# Interface preferences of a minibinder against a DUF1320 protein

The starting design is a 75-residue minibinder modelled against a DUF1320 domain-containing protein from Paracoccaceae. Its first helix lies across a target helix and the neighbouring strands, a long loop follows the edge of those strands, and its third helix and the next loop meet the target alongside. All structures and binding outcomes here are computational estimates, and none has been measured.

Target sequence: MTDLLDLVKERLEALAPALTSVEVIEDIEAIAKGTPAGSGAAFVAPYRERGTANELSTGFRQLVWVEFLVAFQIRIADDSKGTARVAAFRAIKGEIEAAIAGWQPTPEAAPISLIGGQGGRLTTGVSTYVQTWETTRYLTG

Starting binder: SNSYREQMILALIGALVGIMMGEFYDDEEFVDFDEENLVARMVRLSDSNLEELSEKFPHSEIFKSIYQQVIERRQ

A model of the two together, with the target as the first chain:
Amino acid sequence: MTDLLDLVKERLEALAPALTSVEVIEDIEAIAKGTPAGSGAAFVAPYRERGTANELSTGFRQLVWVEFLVAFQIRIADDSKGTARVAAFRAIKGEIEAAIAGWQPTPEAAPISLIGGQGGRLTTGVSTYVQTWETTRYLTG
Amino acid sequence: SNSYREQMILALIGALVGIMMGEFYDDEEFVDFDEENLVARMVRLSDSNLEELSEKFPHSEIFKSIYQQVIERRQ
Repeated sequence: MTDLLDLVKERLEALAPALTSVEVIEDIEAIAKGTPAGSGAAFVAPYRERGTANELSTGFRQLVWVEFLVAFQIRIADDSKGTARVAAFRAIKGEIEAAIAGWQPTPEAAPISLIGGQGGRLTTGVSTYVQTWETTRYLTG
Repeated sequence: SNSYREQMILALIGALVGIMMGEFYDDEEFVDFDEENLVARMVRLSDSNLEELSEKFPHSEIFKSIYQQVIERRQ
């Protein structure tokens, strides 16, 4: 999981210029420990893994489904109509998706695919959007 | 009223709950989550989804309060 998240972070840093920072975090609740200075702070976190049956009759090789989160923050001052927030949302989300959708982080991994997304708004003018993404890894013995 | 940290936790909870419920919001306005609407939504989650959600917020007192309310309503 950790190596995957570091690869995702590096990819986003290289290909998503709207992001001002990309941090790998252990728990999504860690996002709440700081206030963003502006839009484009992003976080990558583990979500869950799901095993499948062993593929070998002798020995061990298991395909594991791996889910992770990409969350980003939007902060727009003086946006009474919300149009700048929507524009920032679409720009940042589009760059993240262009960077990682369909990308294989390793030759053996499934192309990364989007599972879902949902946004929440705070009274302080900050919004957060959380996406769940999926790929695979192999566990061998 | 909720502090900044509490409001962010509520928003993060709400985002994960929406994803678990199959809600996929691409261009819609962001939701104003609060304790009341989160409890109401979370009572509808499967036991498996509730357990998973609880693992994502191990240190949040506001989450613990919401979770307790959900468990009580589901009894």

Each mutant is built on the current lead, initially the starting design, and compared with it. Swaps are always in the binder and are carried forward only when the mutant takes the lead.

(1) The swaps are R to E at position 5 and P to E at position 58, where the old residues rest against target A32 and E29, respectively. Predicted binding is much weaker. Binder E5 gains a salt bridge to target K33, but E58 hardly reaches target E29. Repulsion between these two acids, or loss of proline's rigidity, may outweigh the new bridge.

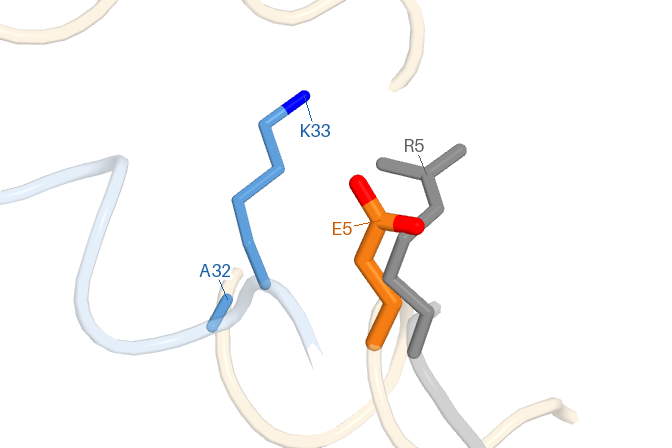
R to E at position 5 beside target A32 and K33, with the old side chain gray, the new one orange and target residues blue. Each close-up shows one of several predicted models, with close polar atoms joined by dashes; the text counts only contacts that most of the models share.

(2) This mutant combines Y to L at position 4 with F to T at position 33. The tyrosine contacts target T35, L122 and V126, and the phenylalanine covers target G120. It comes out far behind in the prediction, with no reliable binding arrangement. Both swaps remove rings, whose broad faces may be needed to cover these surfaces.

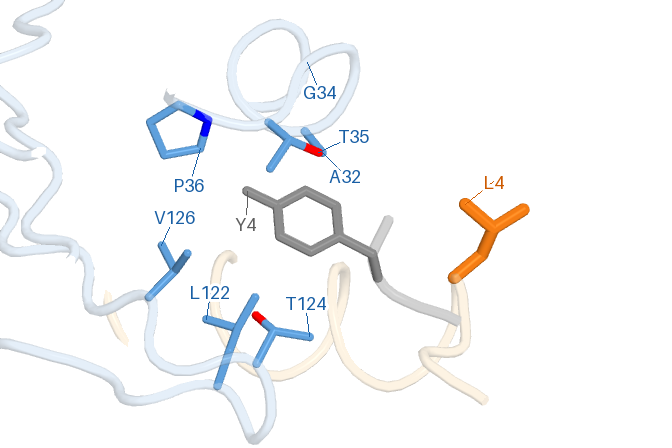
Y to L at position 4, overlaid on the earlier pose near target T35, L122 and V126.

(3) L to N at position 12 accompanies V to T at position 31. The leucine sits against target I28 and I31, while the valine's backbone hydrogen-bonds to target G119 and R121. Predicted affinity is far lower, and the binder's placement becomes uncertain. Threonine could keep those backbone bonds, so a polar asparagine against two isoleucines is the likelier cause.

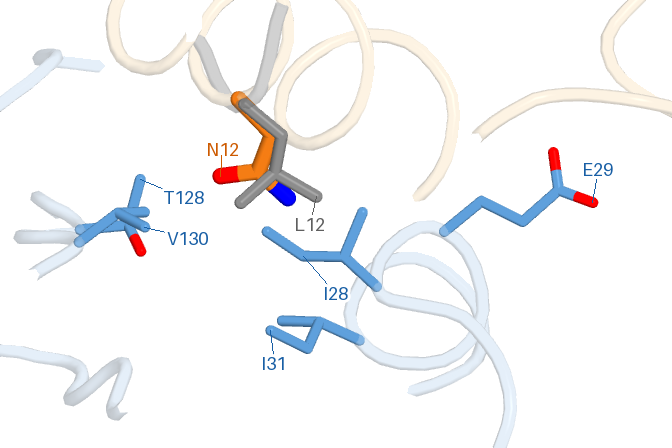
L to N at position 12, overlaid on the earlier pose near target I28 and I31.

(4) L to P at position 12 alters the same hydrophobic contact, and E to L at position 52 replaces a salt-bridge partner of target R48. The mutant underperforms badly in silico and yields no trustworthy pose. Proline probably distorts the first helix and covers less of the isoleucines, while leucine cannot pair with the arginine's charge.

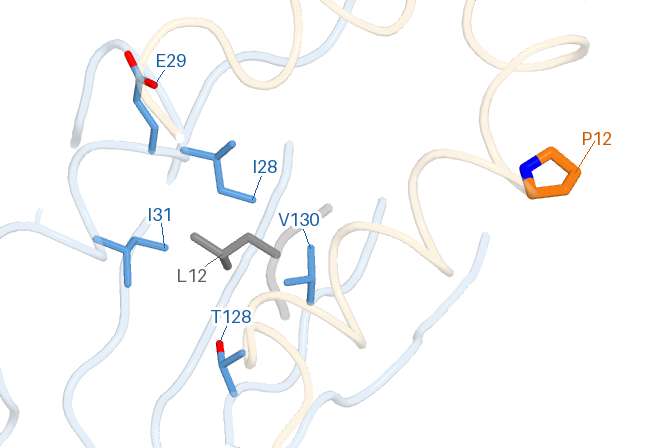
L to P at position 12, overlaid on the earlier pose near target I28 and I31.

(5) Next are K to H at position 56 and H to N at position 59. The lysine lies against target Y47 and hydrogen-bonds to its backbone; the histidine touches target E29 and bonds to it through its own backbone. The mutant is predicted to bind far more weakly, without a dependable pose. Histidine may be too short to reproduce the lysine's bond, though either swap could contribute.

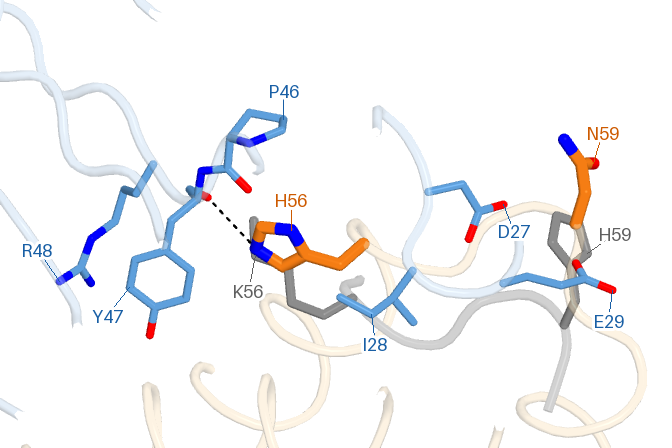
K to H at position 56 and H to N at position 59, with target E29 and Y47.

(6) R to Q at position 5, which contacts target A32, is paired with F to L at position 57, which contacts target I28 and E29. Predicted binding is much weaker. Binder Q5 only grazes target A32, and L57 keeps target E29 but loses I28. Reduced coverage of this target helix is a plausible explanation.

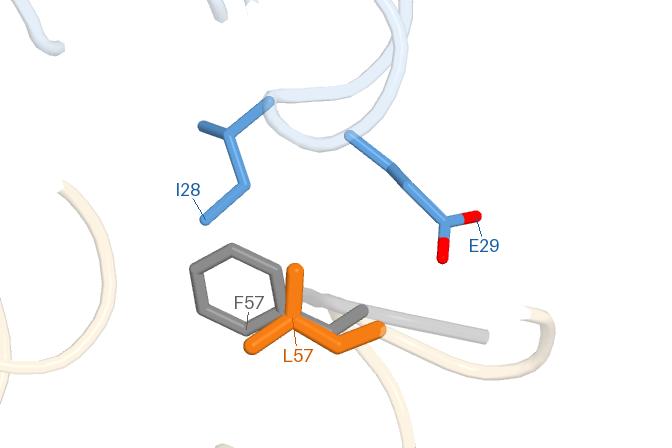
F to L at position 57, beside target I28 and E29.

(7) The swaps are I to K at position 9 and L to Q at position 12. The isoleucine meets target E29 and A32, and the leucine meets target I28 and I31. The mutant falls far behind in the prediction and cannot be placed with confidence. Although lysine might pair with target E29, both swaps bring polar groups to a largely hydrophobic face, which probably prefers its original side chains.

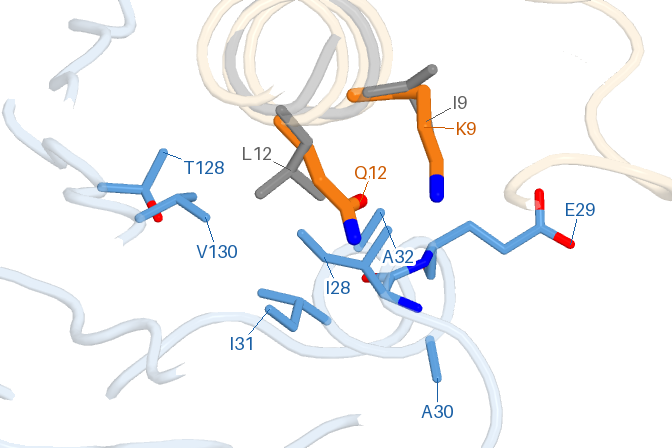
L to Q at position 12 and I to K at position 9, overlaid on the earlier pose near target I28, E29, I31 and A32.

(8) V to P at position 31 comes with D to E at position 32. The valine's backbone bonds to target G119 and R121, and the aspartate forms a salt bridge with target R121. This mutant is predicted to bind more tightly and becomes the current lead. Proline, lacking an amide hydrogen, gives up the G119 bond but keeps the one to R121, and binder E32 preserves the salt bridge. Binder E23 also gains a hydrogen bond to target Q118. Proline may stiffen the loop in a suitable shape, or glutamate may reach the arginine more comfortably; their effects cannot be separated.

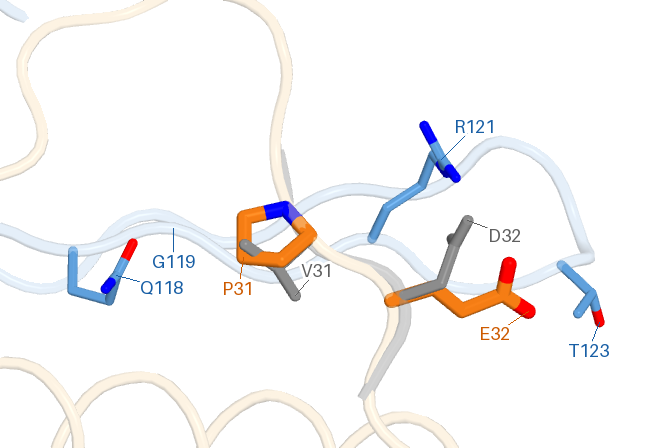
V to P at position 31 and D to E at position 32, with target G119 and R121.

(9) A to G at position 15 is combined with E to V at position 29. The alanine rests on target Q118 and V130, whereas the glutamate only brushes target R85. Predicted affinity is lower. Binder G15 retains just a faint contact with target Q118, and V29 makes no lasting contact. Removing the methyl group probably leaves a gap and loosens the helix.

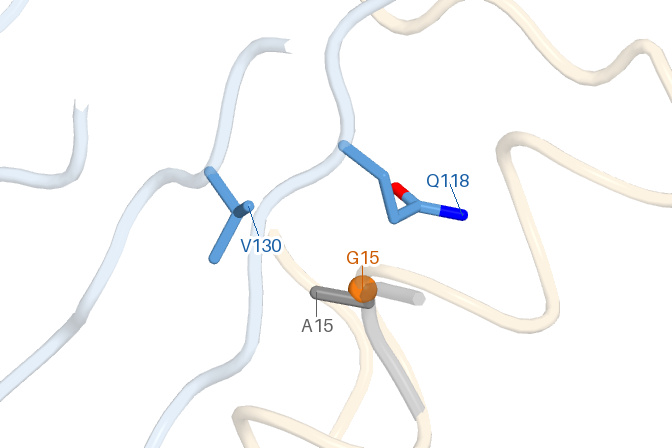
A to G at position 15, beside target Q118 and V130.

(10) Here A to N at position 11, which sits on target G120, joins E to W at position 29, at the fringe near target R85. The mutant underperforms by a wide margin in silico. Binder N11 adds a hydrogen bond to the backbone of target G120 and contact with L122, while W29 finds no stable partner. Binder M8 loses target T128, and binder F30 loses its bond to target R121, suggesting that the larger asparagine may displace its neighbours.

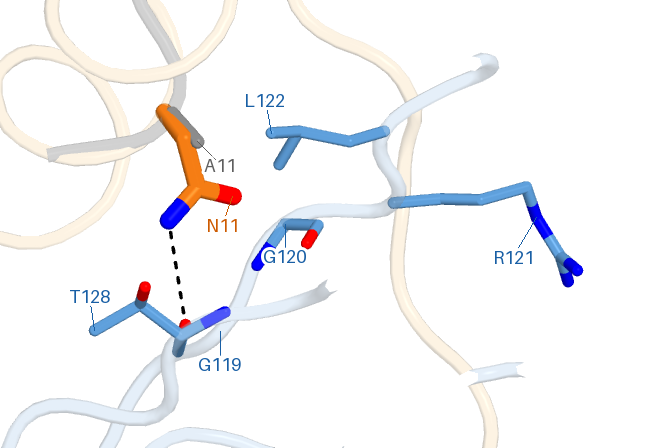
A to N at position 11, with target G120, R121, L122 and T128.

(11) The swaps are M to I at position 8 and I to H at position 9. The methionine spans target I31, A32, L122 and T128, and the isoleucine touches target E29 and A32. Predicted binding is far weaker, and no credible pose emerges. Branched isoleucine may lack methionine's flexible reach, while histidine adds polarity next door.

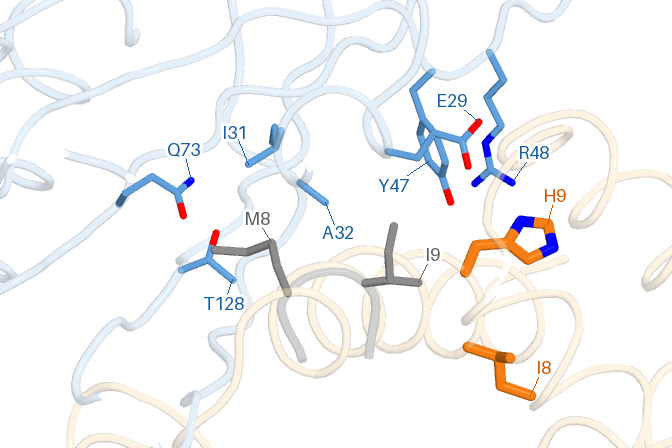
M to I at position 8 and I to H at position 9, overlaid on the earlier pose near target E29, I31, A32 and T128.

(12) F to Y at position 33, over target G120, accompanies F to L at position 57, against target I28 and E29. The mutant comes out behind in the prediction. Both new residues keep those partners, so the contacts offer little explanation. Leucine at 57 also appears in mutant 6, hinting that the larger ring fits better.

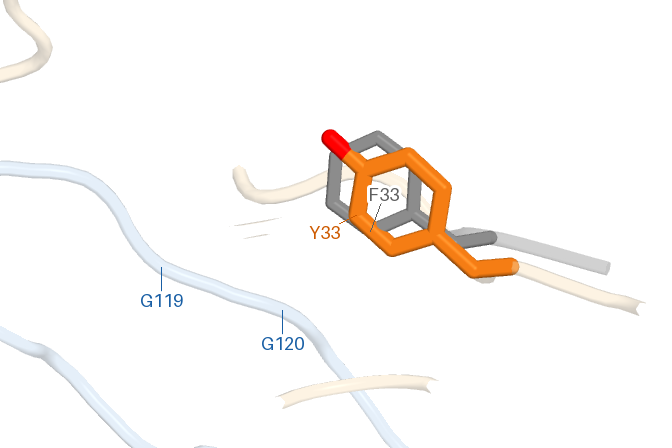
F to Y at position 33, beside target G119 and G120.

(13) Y to S at position 25 is paired with D to V at position 26. The tyrosine touches target Q118 and bonds through its backbone to target G117 and Y129; the aspartate forms a salt bridge with target K93. Predicted affinity is higher, and this mutant becomes the current lead, retaining binder P31 and E32. Serine keeps all of those tyrosine contacts, while valine loses the bridge and only skims target F89. The ring and the bridge thus appear dispensable, but the contacts do not account for the gain.

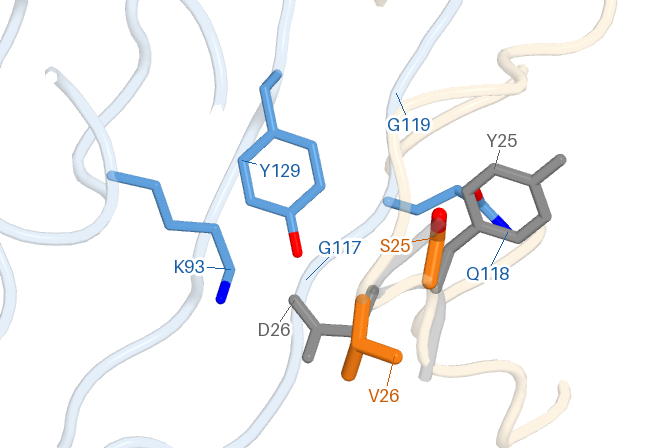
Y to S at position 25 and D to V at position 26, with target K93, G117, Q118 and Y129.

(14) The swaps are E to R at position 28 and E to N at position 55. The first glutamate lies against target V86 and F89 and forms a salt bridge with R90; the second is marginally in contact with target D27. The mutant is predicted to bind much more weakly. Neither replacement holds a persistent contact. Charge reversal opposite target R90 is the likely cause, turning attraction into repulsion.

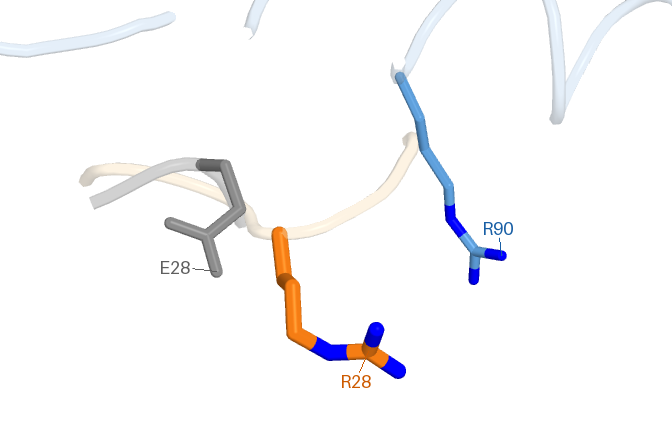
E to R at position 28 near target R90, with the old binder overlaid on the new pose.

(15) F to H at position 24, which covers target L114, G116 and G117, comes with K to H at position 56, which touches and bonds to target Y47. This mutant underperforms in silico. Binder H24 makes only glancing contacts along the strand, and H56 stays against target Y47 without the hydrogen bond. Both hydrophobic coverage and a polar anchor are reduced, and either loss could matter.

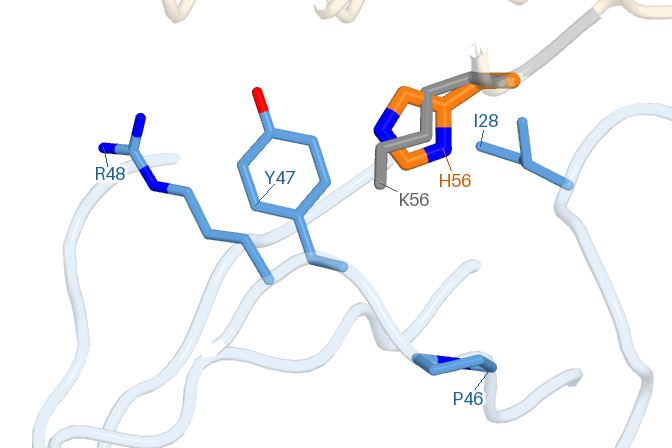
K to H at position 56, beside target P46, Y47 and R48.

(16) M to I at position 8, spanning target I31, A32, L122 and T128, is now combined with K to M at position 56, beside target Y47. Predicted affinity is much lower. Binder I8 keeps target I31 and A32 but no longer reaches L122 or T128, and M56 touches target Y47 without bonding to it. The results suggest that position 8 must bridge helix and strands, and that position 56 benefits from lysine's terminal amine.

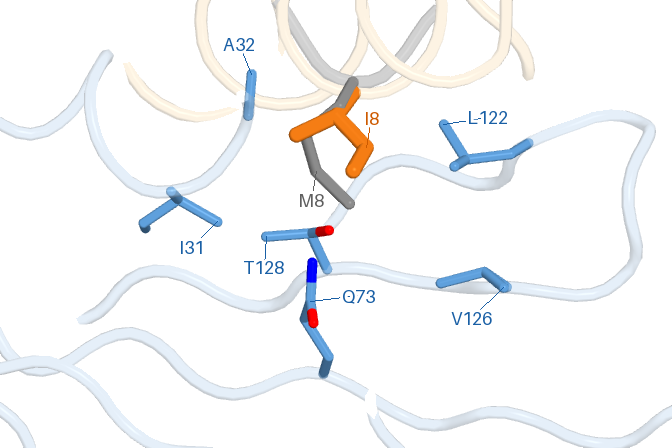
M to I at position 8, with target I31, A32, L122 and T128.

(17) Y to H at position 4 accompanies Q to L at position 7. The tyrosine contacts target T35, P36, L122 and V126; the glutamine touches target L122 and hydrogen-bonds to the side chain and backbone of T123. Predicted binding is weaker. Binder H4 retains only target P36, and L7 keeps target L122 but cannot make the hydrogen bonds. The smaller ring and the missing amide probably both loosen this end of the helix.

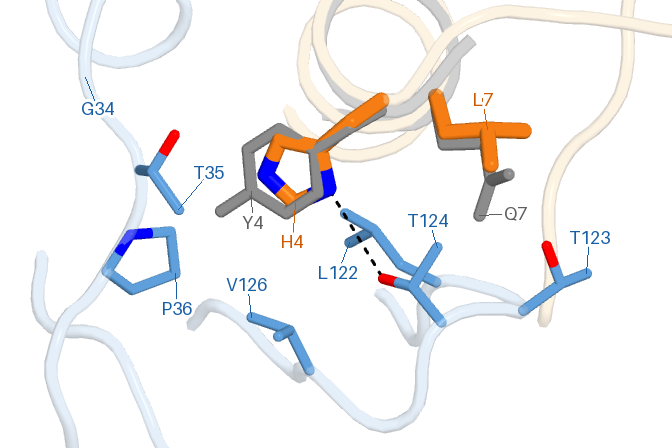
Y to H at position 4 and Q to L at position 7, with target T35, P36, L122, T123 and V126.

(18) The swaps are P to Y at position 31, whose backbone bonds to target R121, and F to Y at position 57, which rests on target I28 and E29. The mutant comes out far behind in the prediction, with its placement unresolved. Replacing proline with a bulky ring may reshape the loop, and a hydroxyl at 57 may sit poorly near the isoleucine or glutamate.

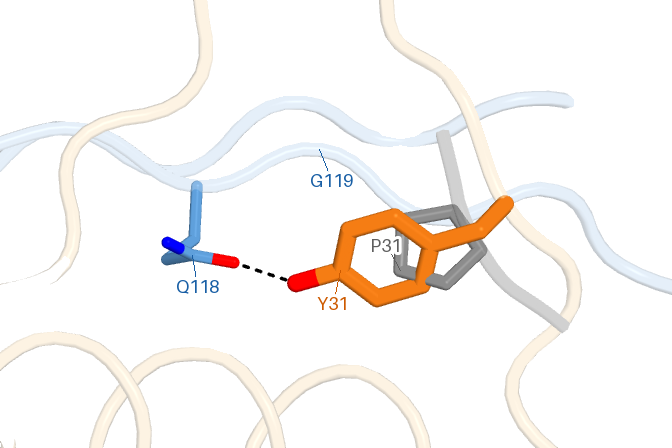
P to Y at position 31, beside target Q118 and G119.

The best design overall is mutant 13, which carries S25, V26, P31 and E32. It has a confidently modelled interface and outperforms the starting design in silico.

Final binder: SNSYREQMILALIGALVGIMMGEFSVDEEFPEFDEENLVARMVRLSDSNLEELSEKFPHSEIFKSIYQQVIERRQ

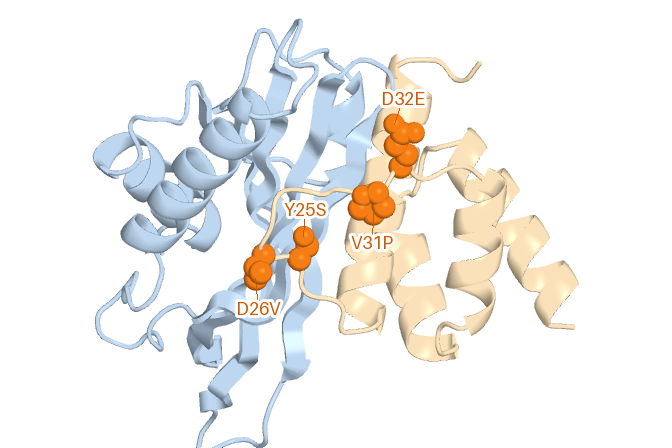
The final complex, with the target pale blue, the binder pale orange and side chains that differ from the start as orange spheres.

Because every mutant carries two swaps, preferences at single positions remain inferences. The predictions favor a largely hydrophobic first helix: a large aromatic at binder position 4, flexible methionine at 8, and aliphatic residues at 9 and 12 against the target helix around I28 to A32. Alanine suits the close approaches at 11 and 15, and glutamine at 7 supplies hydrogen bonds to target T123.

In the binder's long loop, the predictions favor phenylalanines at 24 and 33 over the glycine-rich target strand, backbone hydrogen bonds from 25 and 31, and acids at 28 and 32 facing target R90 and R121. Serine with valine at 25 and 26, and proline with glutamate at 31 and 32, are favored as pairs. Further along, binder K56 suits target Y47, and binder F57 suits target I28. The predictions argue against polar residues or proline at binder position 12, branching at 8, a positive charge facing target R90, an acid beside target E29, and gaining a polar contact at the cost of existing packing.